Student: How does a binder grip a site where greasy side chains, such as phenylalanine and isoleucine, lie among polar groups that cost energy to pull out of water?

Tutor: In general, it must cover the greasy parts while leaving the polar ones partners or solvent. Our target is a DUF721 domain-containing protein from an uncultured bacterium. Every structure and outcome here comes from computation, with no experiment behind it.

Student: The target sequence is: MNFNLNLKKFSQNSEIIISSLIFSKLKNFLTLKNKPELFPYISSIKNNNWIVFIKTSKPIVNTELKLFYEEIVELIKEAFATFWIEYKEVKVMFK

The starting minibinder, our first parent, is: DEDWEEVFKGFGLSEKESRVMKEFMDDLERGAGKASKRYRERFEELKRQLRRAEEQGDRRALYDIVADLVMLFMQVKRELEAQQ

Here is the predicted structure of the unmutated complex.
């Protein structure tokens, strides 16, 4: 049985797998930036055709996350690479 | 034991995505059982966490638990390859 092929199949057919990895990477990133207090306000992450929607419960948290925009794009690219997801351009939208 | 398709639908996943996640859980269960007792016990623990999160409607916990399941999947894969 080849779990590597199965994981790729699952990540290609289920949005929650990639969103969960992004969620985990974002949590670690904010801890590394000494901003762990922002993470509880992140309520959902959705991925649609390489546009990642990060929803928060407070507009001020959106503003704070935007300061890390390029770094957040990079961690999303790392998540896509983990699952061998091909992408042209990653965009992040804060809601 | 538990019908994972219904559990994931309870979190608001589509019927199609819930079927995919059920297949993911089934494959991981089989792999963990072949890999070691420790991996099987970890999977059982994550199943309990997932059922608890579903009962509480805790969407953020769902992300954490799925991330842990993916990590376990990769660990099981490495173990099975080493046993080859």
């Amino acid at each position: 049985m080849n779990f590597n092929l199965n994981l790729k199949k699952f990540s290609q057919n289920s949005e929650i797998i990639i969103s969960s990895l992004i969620f985990s990477k974002l949590k670690n990133f904010l801890t590394l930036k000494n901003k762990p207090e922002l993470f509880p306000y992140i309520s959902s992450i959705k991925n649609n055709n390489w546009i990642v929607f990060i929803k928060t419960s407070k507009p001020i948290v959106n503003t704070e996350l935007k300061l890390f925009y390029e770094e957040i794009v990079e961690l999303i690219k790392e998540a896509f690479a983990t699952f061998w997801i091909e992408y042209k351009e990653v965009k992040v939208m804060f809601k | 034991d538990e019908d994972w398709e219904e559990v994931f639908k309870g979190f608001g996943l589509s019927e199609k995505e819930s079927r995919v996640m059920k297949e993911f859980m089934d494959d991981l269960e089989r792999g963990a059982g072949k890999a070691s007792k420790r991996y099987r016990e970890r999977f059982e623990e994550l199943k309990r966490q997932l059922r608890r999160a579903e009962e509480q409607g805790d969407r953020r916990a769902l992300y954490d638990i799925v991330a842990d399941l993916v990590m376990l999947f990769m660990q099981v894969k490495r173990e099975l390859e080493a046993q080859q």

What about aspartate 27 to glutamine, leucine 28 to isoleucine and valine 76 to leucine in the binder? Only the aspartate steadily touches the target, at Phe10.

Tutor: Predicted binding is essentially unchanged, so the parent stays. Glutamine still meets Phe10, isoleucine finds no partner, and leucine only grazes target Phe3.

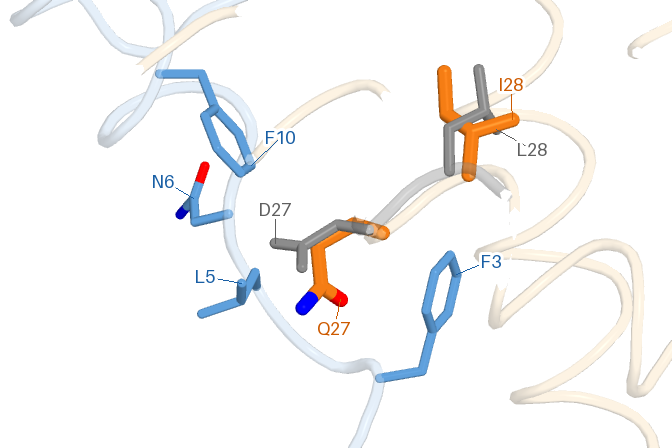
Aspartate 27 to glutamine and leucine 28 to isoleucine near target Phe3 and Phe10, with old side chains gray, new ones orange and target residues blue. Here and below, any dashes link polar atoms that lie close in one sampled model; a bond that most other predictions lack is treated as absent in the text.

Student: And tyrosine 63 to histidine with valine 66 to histidine? The tyrosine lies against target Ile16, Ser19, Ser20, Phe23 and Ser44 and hydrogen-bonds to the Ile45 backbone. The valine touches Ile17 and Ser20.

Tutor: The modelled interaction gets much weaker. No reliable pose emerges, so the new contacts are unknown. Polar rings may be costly to bury here.

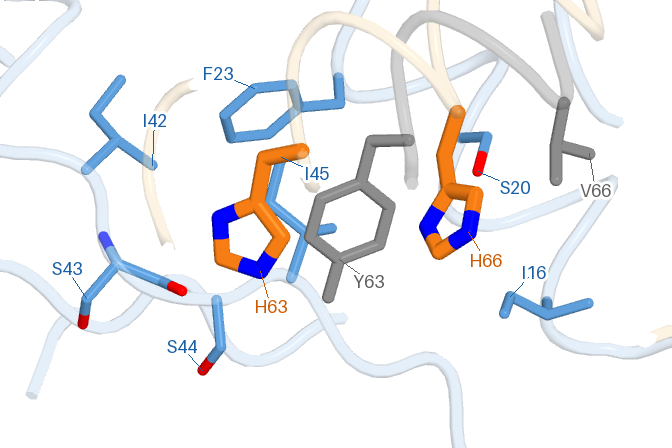
Tyrosine 63 to histidine and valine 66 to histidine, with target Ile16, Ser20, Phe23 and Ile45.

Student: Suppose we take valine 66 to tyrosine, with lysine 77 to glutamine, where the lysine brushes target Asn4?

Tutor: That is predicted to weaken binding greatly. Glutamine bonds to the target's Leu7 backbone, but tyrosine trades Ile17 for Ile16, and binder Leu13 and Leu62 lose Ile16. A ring at 66 may crowd its neighbors.

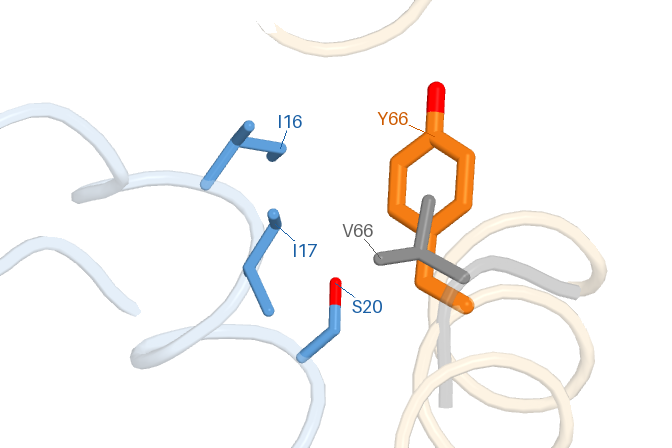
Valine 66 to tyrosine, with target Ile16, Ile17 and Ser20.

Student: What of glutamate 17 to histidine, valine 20 to threonine and tyrosine 63 to phenylalanine? The glutamate bonds to the target's Glu15 backbone, and the valine touches Phe10 and Asn13.

Tutor: Predicted binding falls sharply. Threonine gains a bond to the Asn13 backbone, but histidine loses the one to Glu15. Phenylalanine keeps the tyrosine's packing without its bond to Ile45. Those lost bonds may matter, though neither is tested alone.

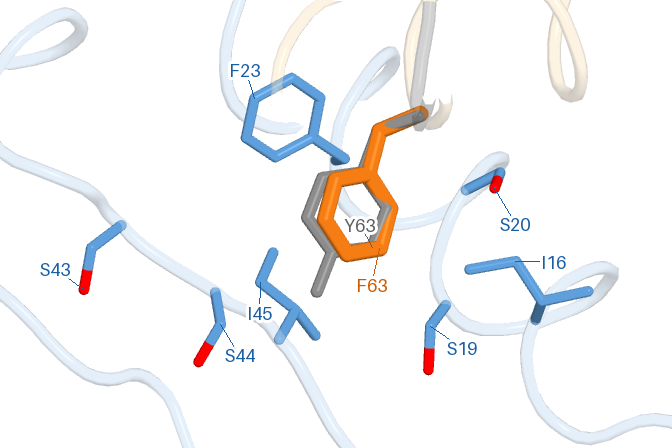
Tyrosine 63 to phenylalanine, with target Ile16, Phe23, Ser44 and Ile45.

Student: How about glutamate 2 to aspartate and glutamate 17 to aspartate? The first has no steady partner, while the second sits near target Glu15's like charge.

Tutor: The modelled interaction gets stronger, and this variant becomes the parent. Binder Asp17 bonds to target Ser14 and the backbones of Glu15 and Ile16, and the charge clash disappears. That plausibly helps, although binder Asp64 loses a salt bridge to target Lys27.

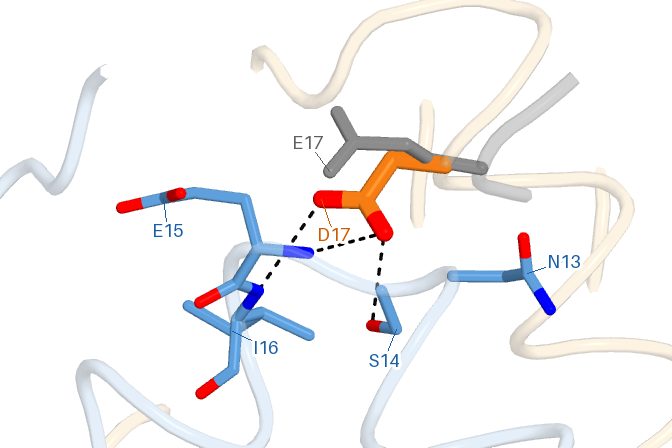
Glutamate 17 to aspartate, with target Ser14, Glu15 and Ile16.

Student: Then leucine 13 to arginine, glutamate 23 to proline and aspartate 64 to phenylalanine? The leucine touches target Ile16, the glutamate Phe10, and the aspartate skims Phe23 and Lys27.

Tutor: These are predicted to weaken binding. Arginine does form a salt bridge with target Glu15, and phenylalanine settles against Phe23, Lys27 and Phe39. However, binder Val66 and Val70 lose contacts, and proline may distort its helix.

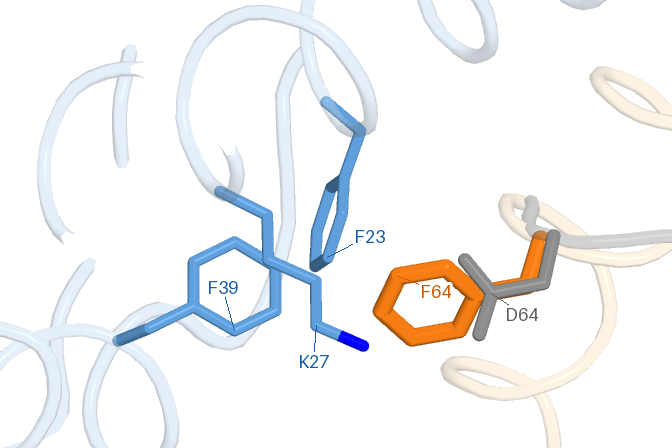
Aspartate 64 to phenylalanine, with target Phe23, Lys27 and Phe39.

Student: What about glutamate 23 to tryptophan with phenylalanine 24 to leucine? Both rest on target Phe10, and the phenylalanine also meets Ile17.

Tutor: The modelled interaction becomes far weaker. Tryptophan stays on Phe10, but leucine leaves both partners for target Leu5. Losing the ring that spans them is a likely cost.

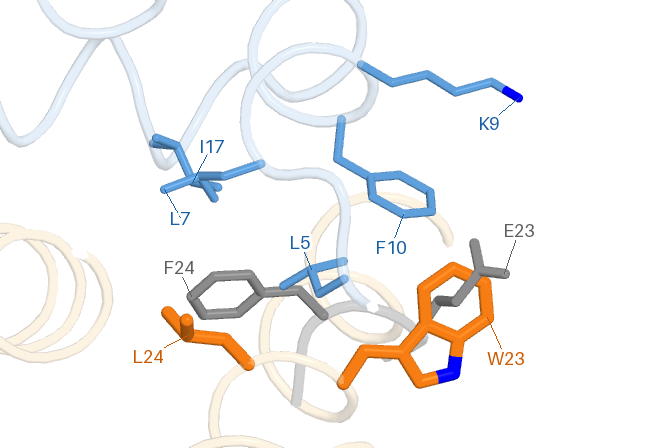
Phenylalanine 24 to leucine and glutamate 23 to tryptophan, with target Leu5, Phe10 and Ile17.

Student: Consider lysine 16 to tyrosine, arginine 60 to leucine and phenylalanine 73 to histidine. The lysine grazes target Asn13. The arginine lies along Phe23, Phe39 and Pro40, bonding to the Phe39 and Ile42 backbones. The phenylalanine touches Leu5, Asn6, Leu7 and Phe10.

Tutor: Binding is predicted to weaken substantially. Tyrosine bonds to Asn13, but leucine keeps only Phe23, and histidine loses Asn6 and Phe10. Leucine's side chain cannot donate hydrogen bonds, and histidine is less greasy than phenylalanine, so either could be responsible.

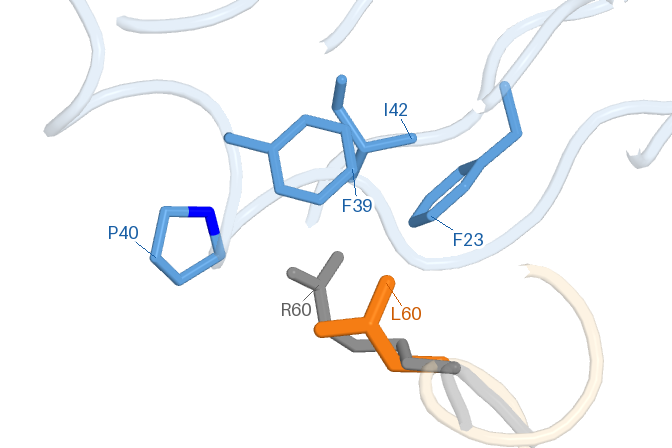
Arginine 60 to leucine, with target Phe23, Phe39, Pro40 and Ile42.

Student: And aspartate 17 to glutamate, phenylalanine 24 to serine and arginine 59 to glutamate? The aspartate holds the target's Ser14 to Ile16 stretch, the phenylalanine spans Phe10 and Ile17, and the arginine brushes Ile16.

Tutor: The prediction is much weaker binding. Binder Glu17 bonds only to the Glu15 backbone, and Glu59 has no steady partner. Serine loses Ile17, while binder Glu23 and Asp27 slip off Phe10, suggesting that the ring at 24 supports this whole patch.

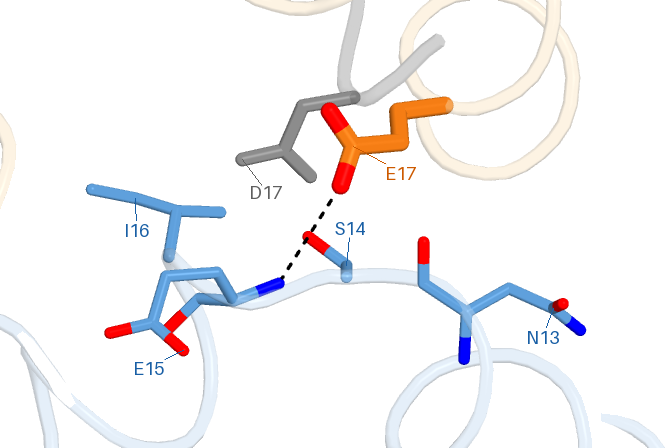
Aspartate 17 to glutamate, with target Ser14, Glu15 and Ile16.

Student: What about aspartate 27 to asparagine and valine 76 to asparagine? In this parent, the aspartate touches target Phe10 and forms a salt bridge with Lys9, and the valine meets Leu5.

Tutor: The modelled interaction gets weaker. Binder Asn27 keeps Phe10 but loses the salt bridge, and Asn76 gives up Leu5, only grazing Phe3. The lost charge or lost greasy contact could explain it.

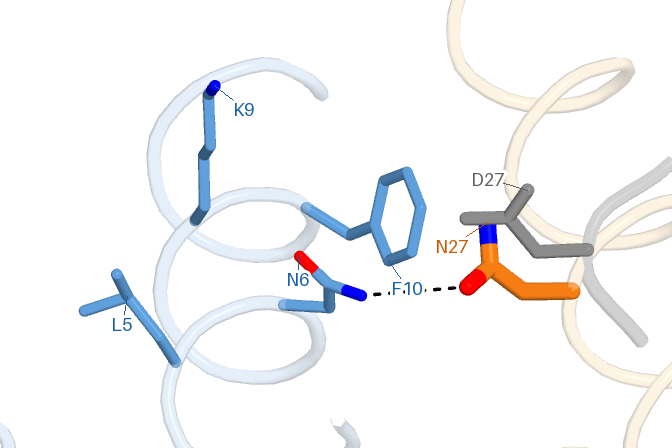
Aspartate 27 to asparagine, with target Lys9 and Phe10.

Student: Now aspartate 17 to glutamate, aspartate 27 to glutamate and alanine 67 to tyrosine? The aspartates have the partners just described, and the alanine hardly reaches target Ser20.

Tutor: This combination is predicted to strengthen binding and becomes the parent. Tyrosine extends onto target Leu21 and Ser24. Binder Glu17 loses the Ser14 and Ile16 bonds, and Glu27 loses the salt bridge, so neither looks essential. The newly covered surface may outweigh those losses, but the tyrosine is never tested alone.

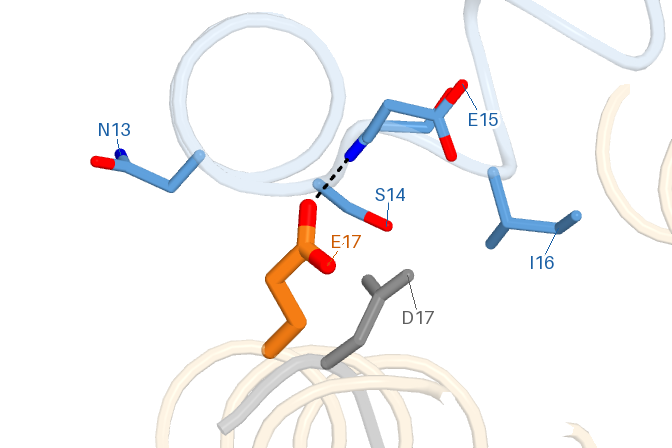
Aspartate 17 to glutamate, with target Asn13, Ser14, Glu15 and Ile16.

Student: How about glutamate 17 to phenylalanine, methionine 21 to tyrosine and arginine 59 to glutamine? The glutamate bonds to the target's Glu15 backbone, the methionine touches Ser14, Ile16 and Ile17, and the arginine skims Ile16, Ser43 and Ser44.

Tutor: Predicted binding drops steeply. Phenylalanine meets only Asn13, and glutamine stays peripheral. Tyrosine bonds to Ser14 and the neighboring backbone but loses Ile17. Rings may fit this turn less well than flexible chains.

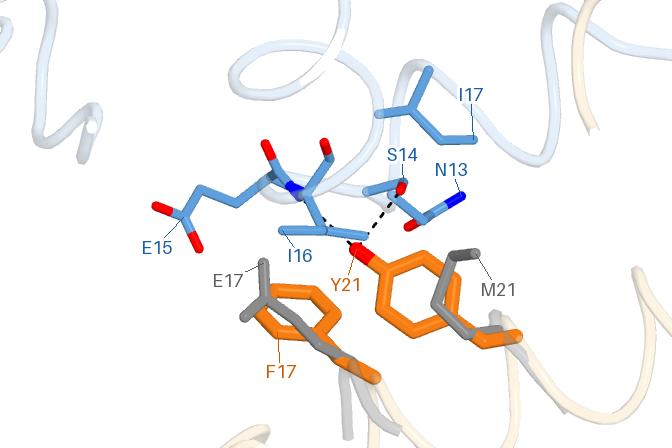
Methionine 21 to tyrosine and glutamate 17 to phenylalanine, with target Asn13 through Ile17.

Student: What of phenylalanine 24 to methionine, arginine 30 to lysine and leucine 62 to phenylalanine? The old residues respectively touch target Phe10, graze Phe3 and touch Ile16.

Tutor: The modelled interaction weakens greatly. Methionine and the new phenylalanine keep those partners, while lysine has none, and binder Val66 loses Ile17. Such modest contact changes don't explain so large a drop.

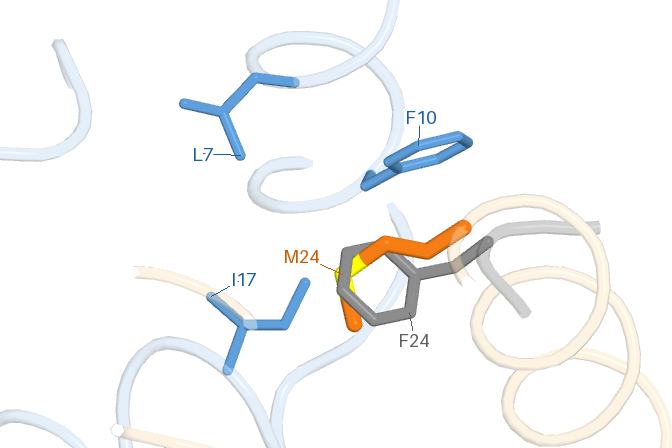
Phenylalanine 24 to methionine, with target Leu7, Phe10 and Ile17.

Student: And leucine 13 to phenylalanine, glutamate 17 to aspartate and arginine 60 to phenylalanine? The leucine meets target Ile16, the glutamate Glu15, and the arginine bonds to the Phe39 and Ile42 backbones.

Tutor: Weaker binding is predicted. Binder Phe13 keeps Ile16, and Phe60 touches target Phe23 and Ile42 without the arginine's bonds, a plausible cost. Aspartate makes no hydrogen bonds this time, so its fit seems to depend on its surroundings.

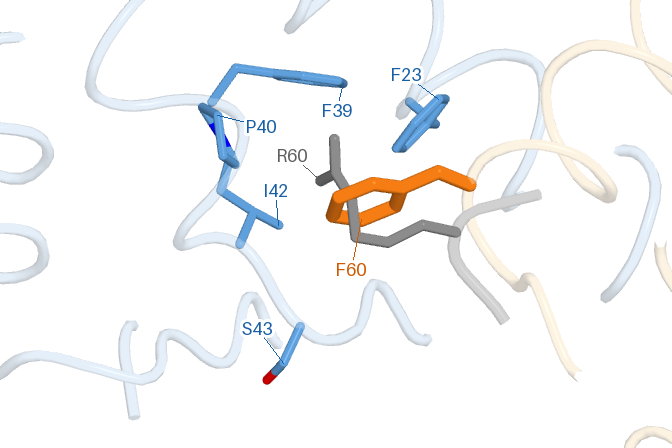
Arginine 60 to phenylalanine, with target Phe23, Phe39, Pro40 and Ile42.

Student: Suppose we combine methionine 21 to leucine, arginine 60 to tryptophan and valine 76 to glutamate? The methionine and arginine sit as before, and the valine has no steady partner here.

Tutor: The modelled interaction gets far weaker, and the binder shifts on the target. Leucine keeps Ile16 and Ile17, and glutamate reaches Phe3. Tryptophan touches Phe39 and Pro40 but makes neither backbone bond, again suggesting that packing cannot replace arginine's hydrogen bonds.

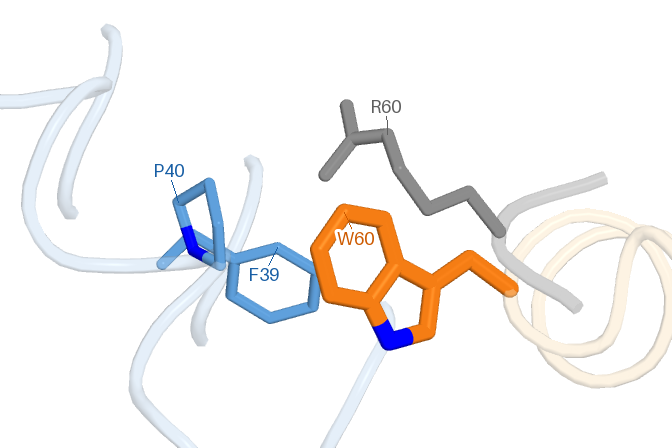
Arginine 60 to tryptophan, with target Phe39 and Pro40 and the old binder laid onto the new pose.

Student: What about valine 20 to isoleucine, valine 70 to threonine and lysine 77 to serine? The first valine touches target Phe10 and Asn13, the second Leu7, Ile17 and Phe83, and the lysine brushes Leu5.

Tutor: These are predicted to strengthen binding, and the variant becomes the parent. Isoleucine keeps only Asn13, and threonine only Phe83. Serine nestles against target Phe3 and Asn4 and bonds to the Asn4 backbone, which may compensate, though no mutation is isolated.

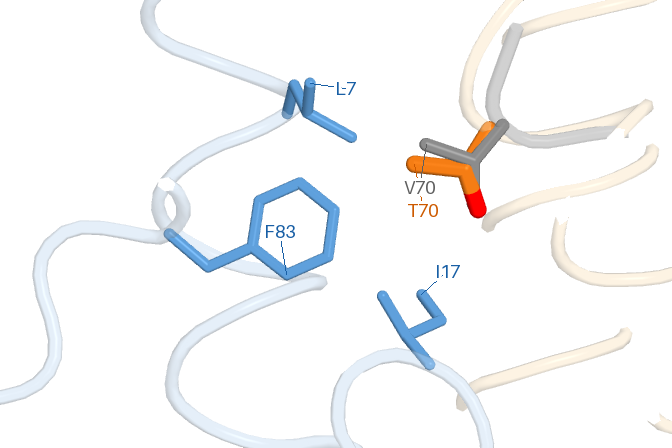
Valine 70 to threonine, with target Leu7, Ile17 and Phe83.

Student: Which design is best overall?

Tutor: That one, with a confidently modelled interface and much stronger predicted binding than the start. It carries Asp2, Ile20, Glu27, Tyr67, Thr70 and Ser77, with position 17 back at glutamate.

Its sequence is: DDDWEEVFKGFGLSEKESRIMKEFMDELERGAGKASKRYRERFEELKRQLRRAEEQGDRRALYDIVYDLTMLFMQVSRELEAQQ

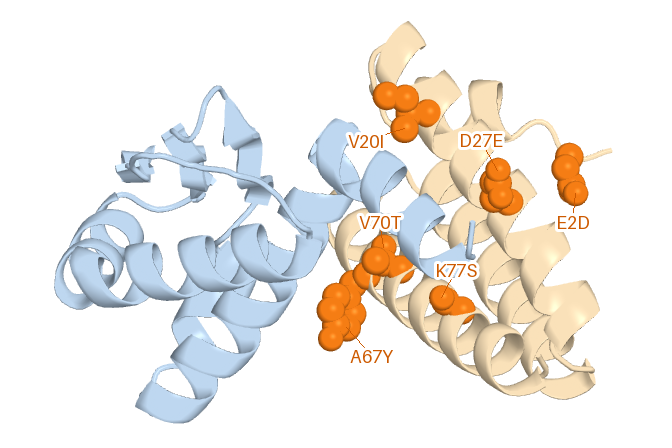
The final complex, with the target pale blue, the binder pale orange and side chains that differ from the start as orange spheres.

Student: So what does this target want from a binder?

Tutor: The predictions favor a greasy center with hydrogen bonds to the target's backbone around it. Binder Phe24 and Phe73 cover target Phe10, while Met21 and the compact Val66 cover Ile16 and Ile17. Binder Tyr63 packs widely and bonds to Ile45, Arg60 bonds to Phe39 and Ile42, and either acidic residue at 17 can bond to Glu15. Tyrosine at 67 and a small, polar serine at 77 accompany predicted gains.

Because mutations come in groups, individual blame is uncertain. Still, the predictions argue against replacing Phe24, Arg60 or Tyr63, putting rings at 17, 21 or 66, or placing histidine in the greasy center, even when new contacts appear elsewhere.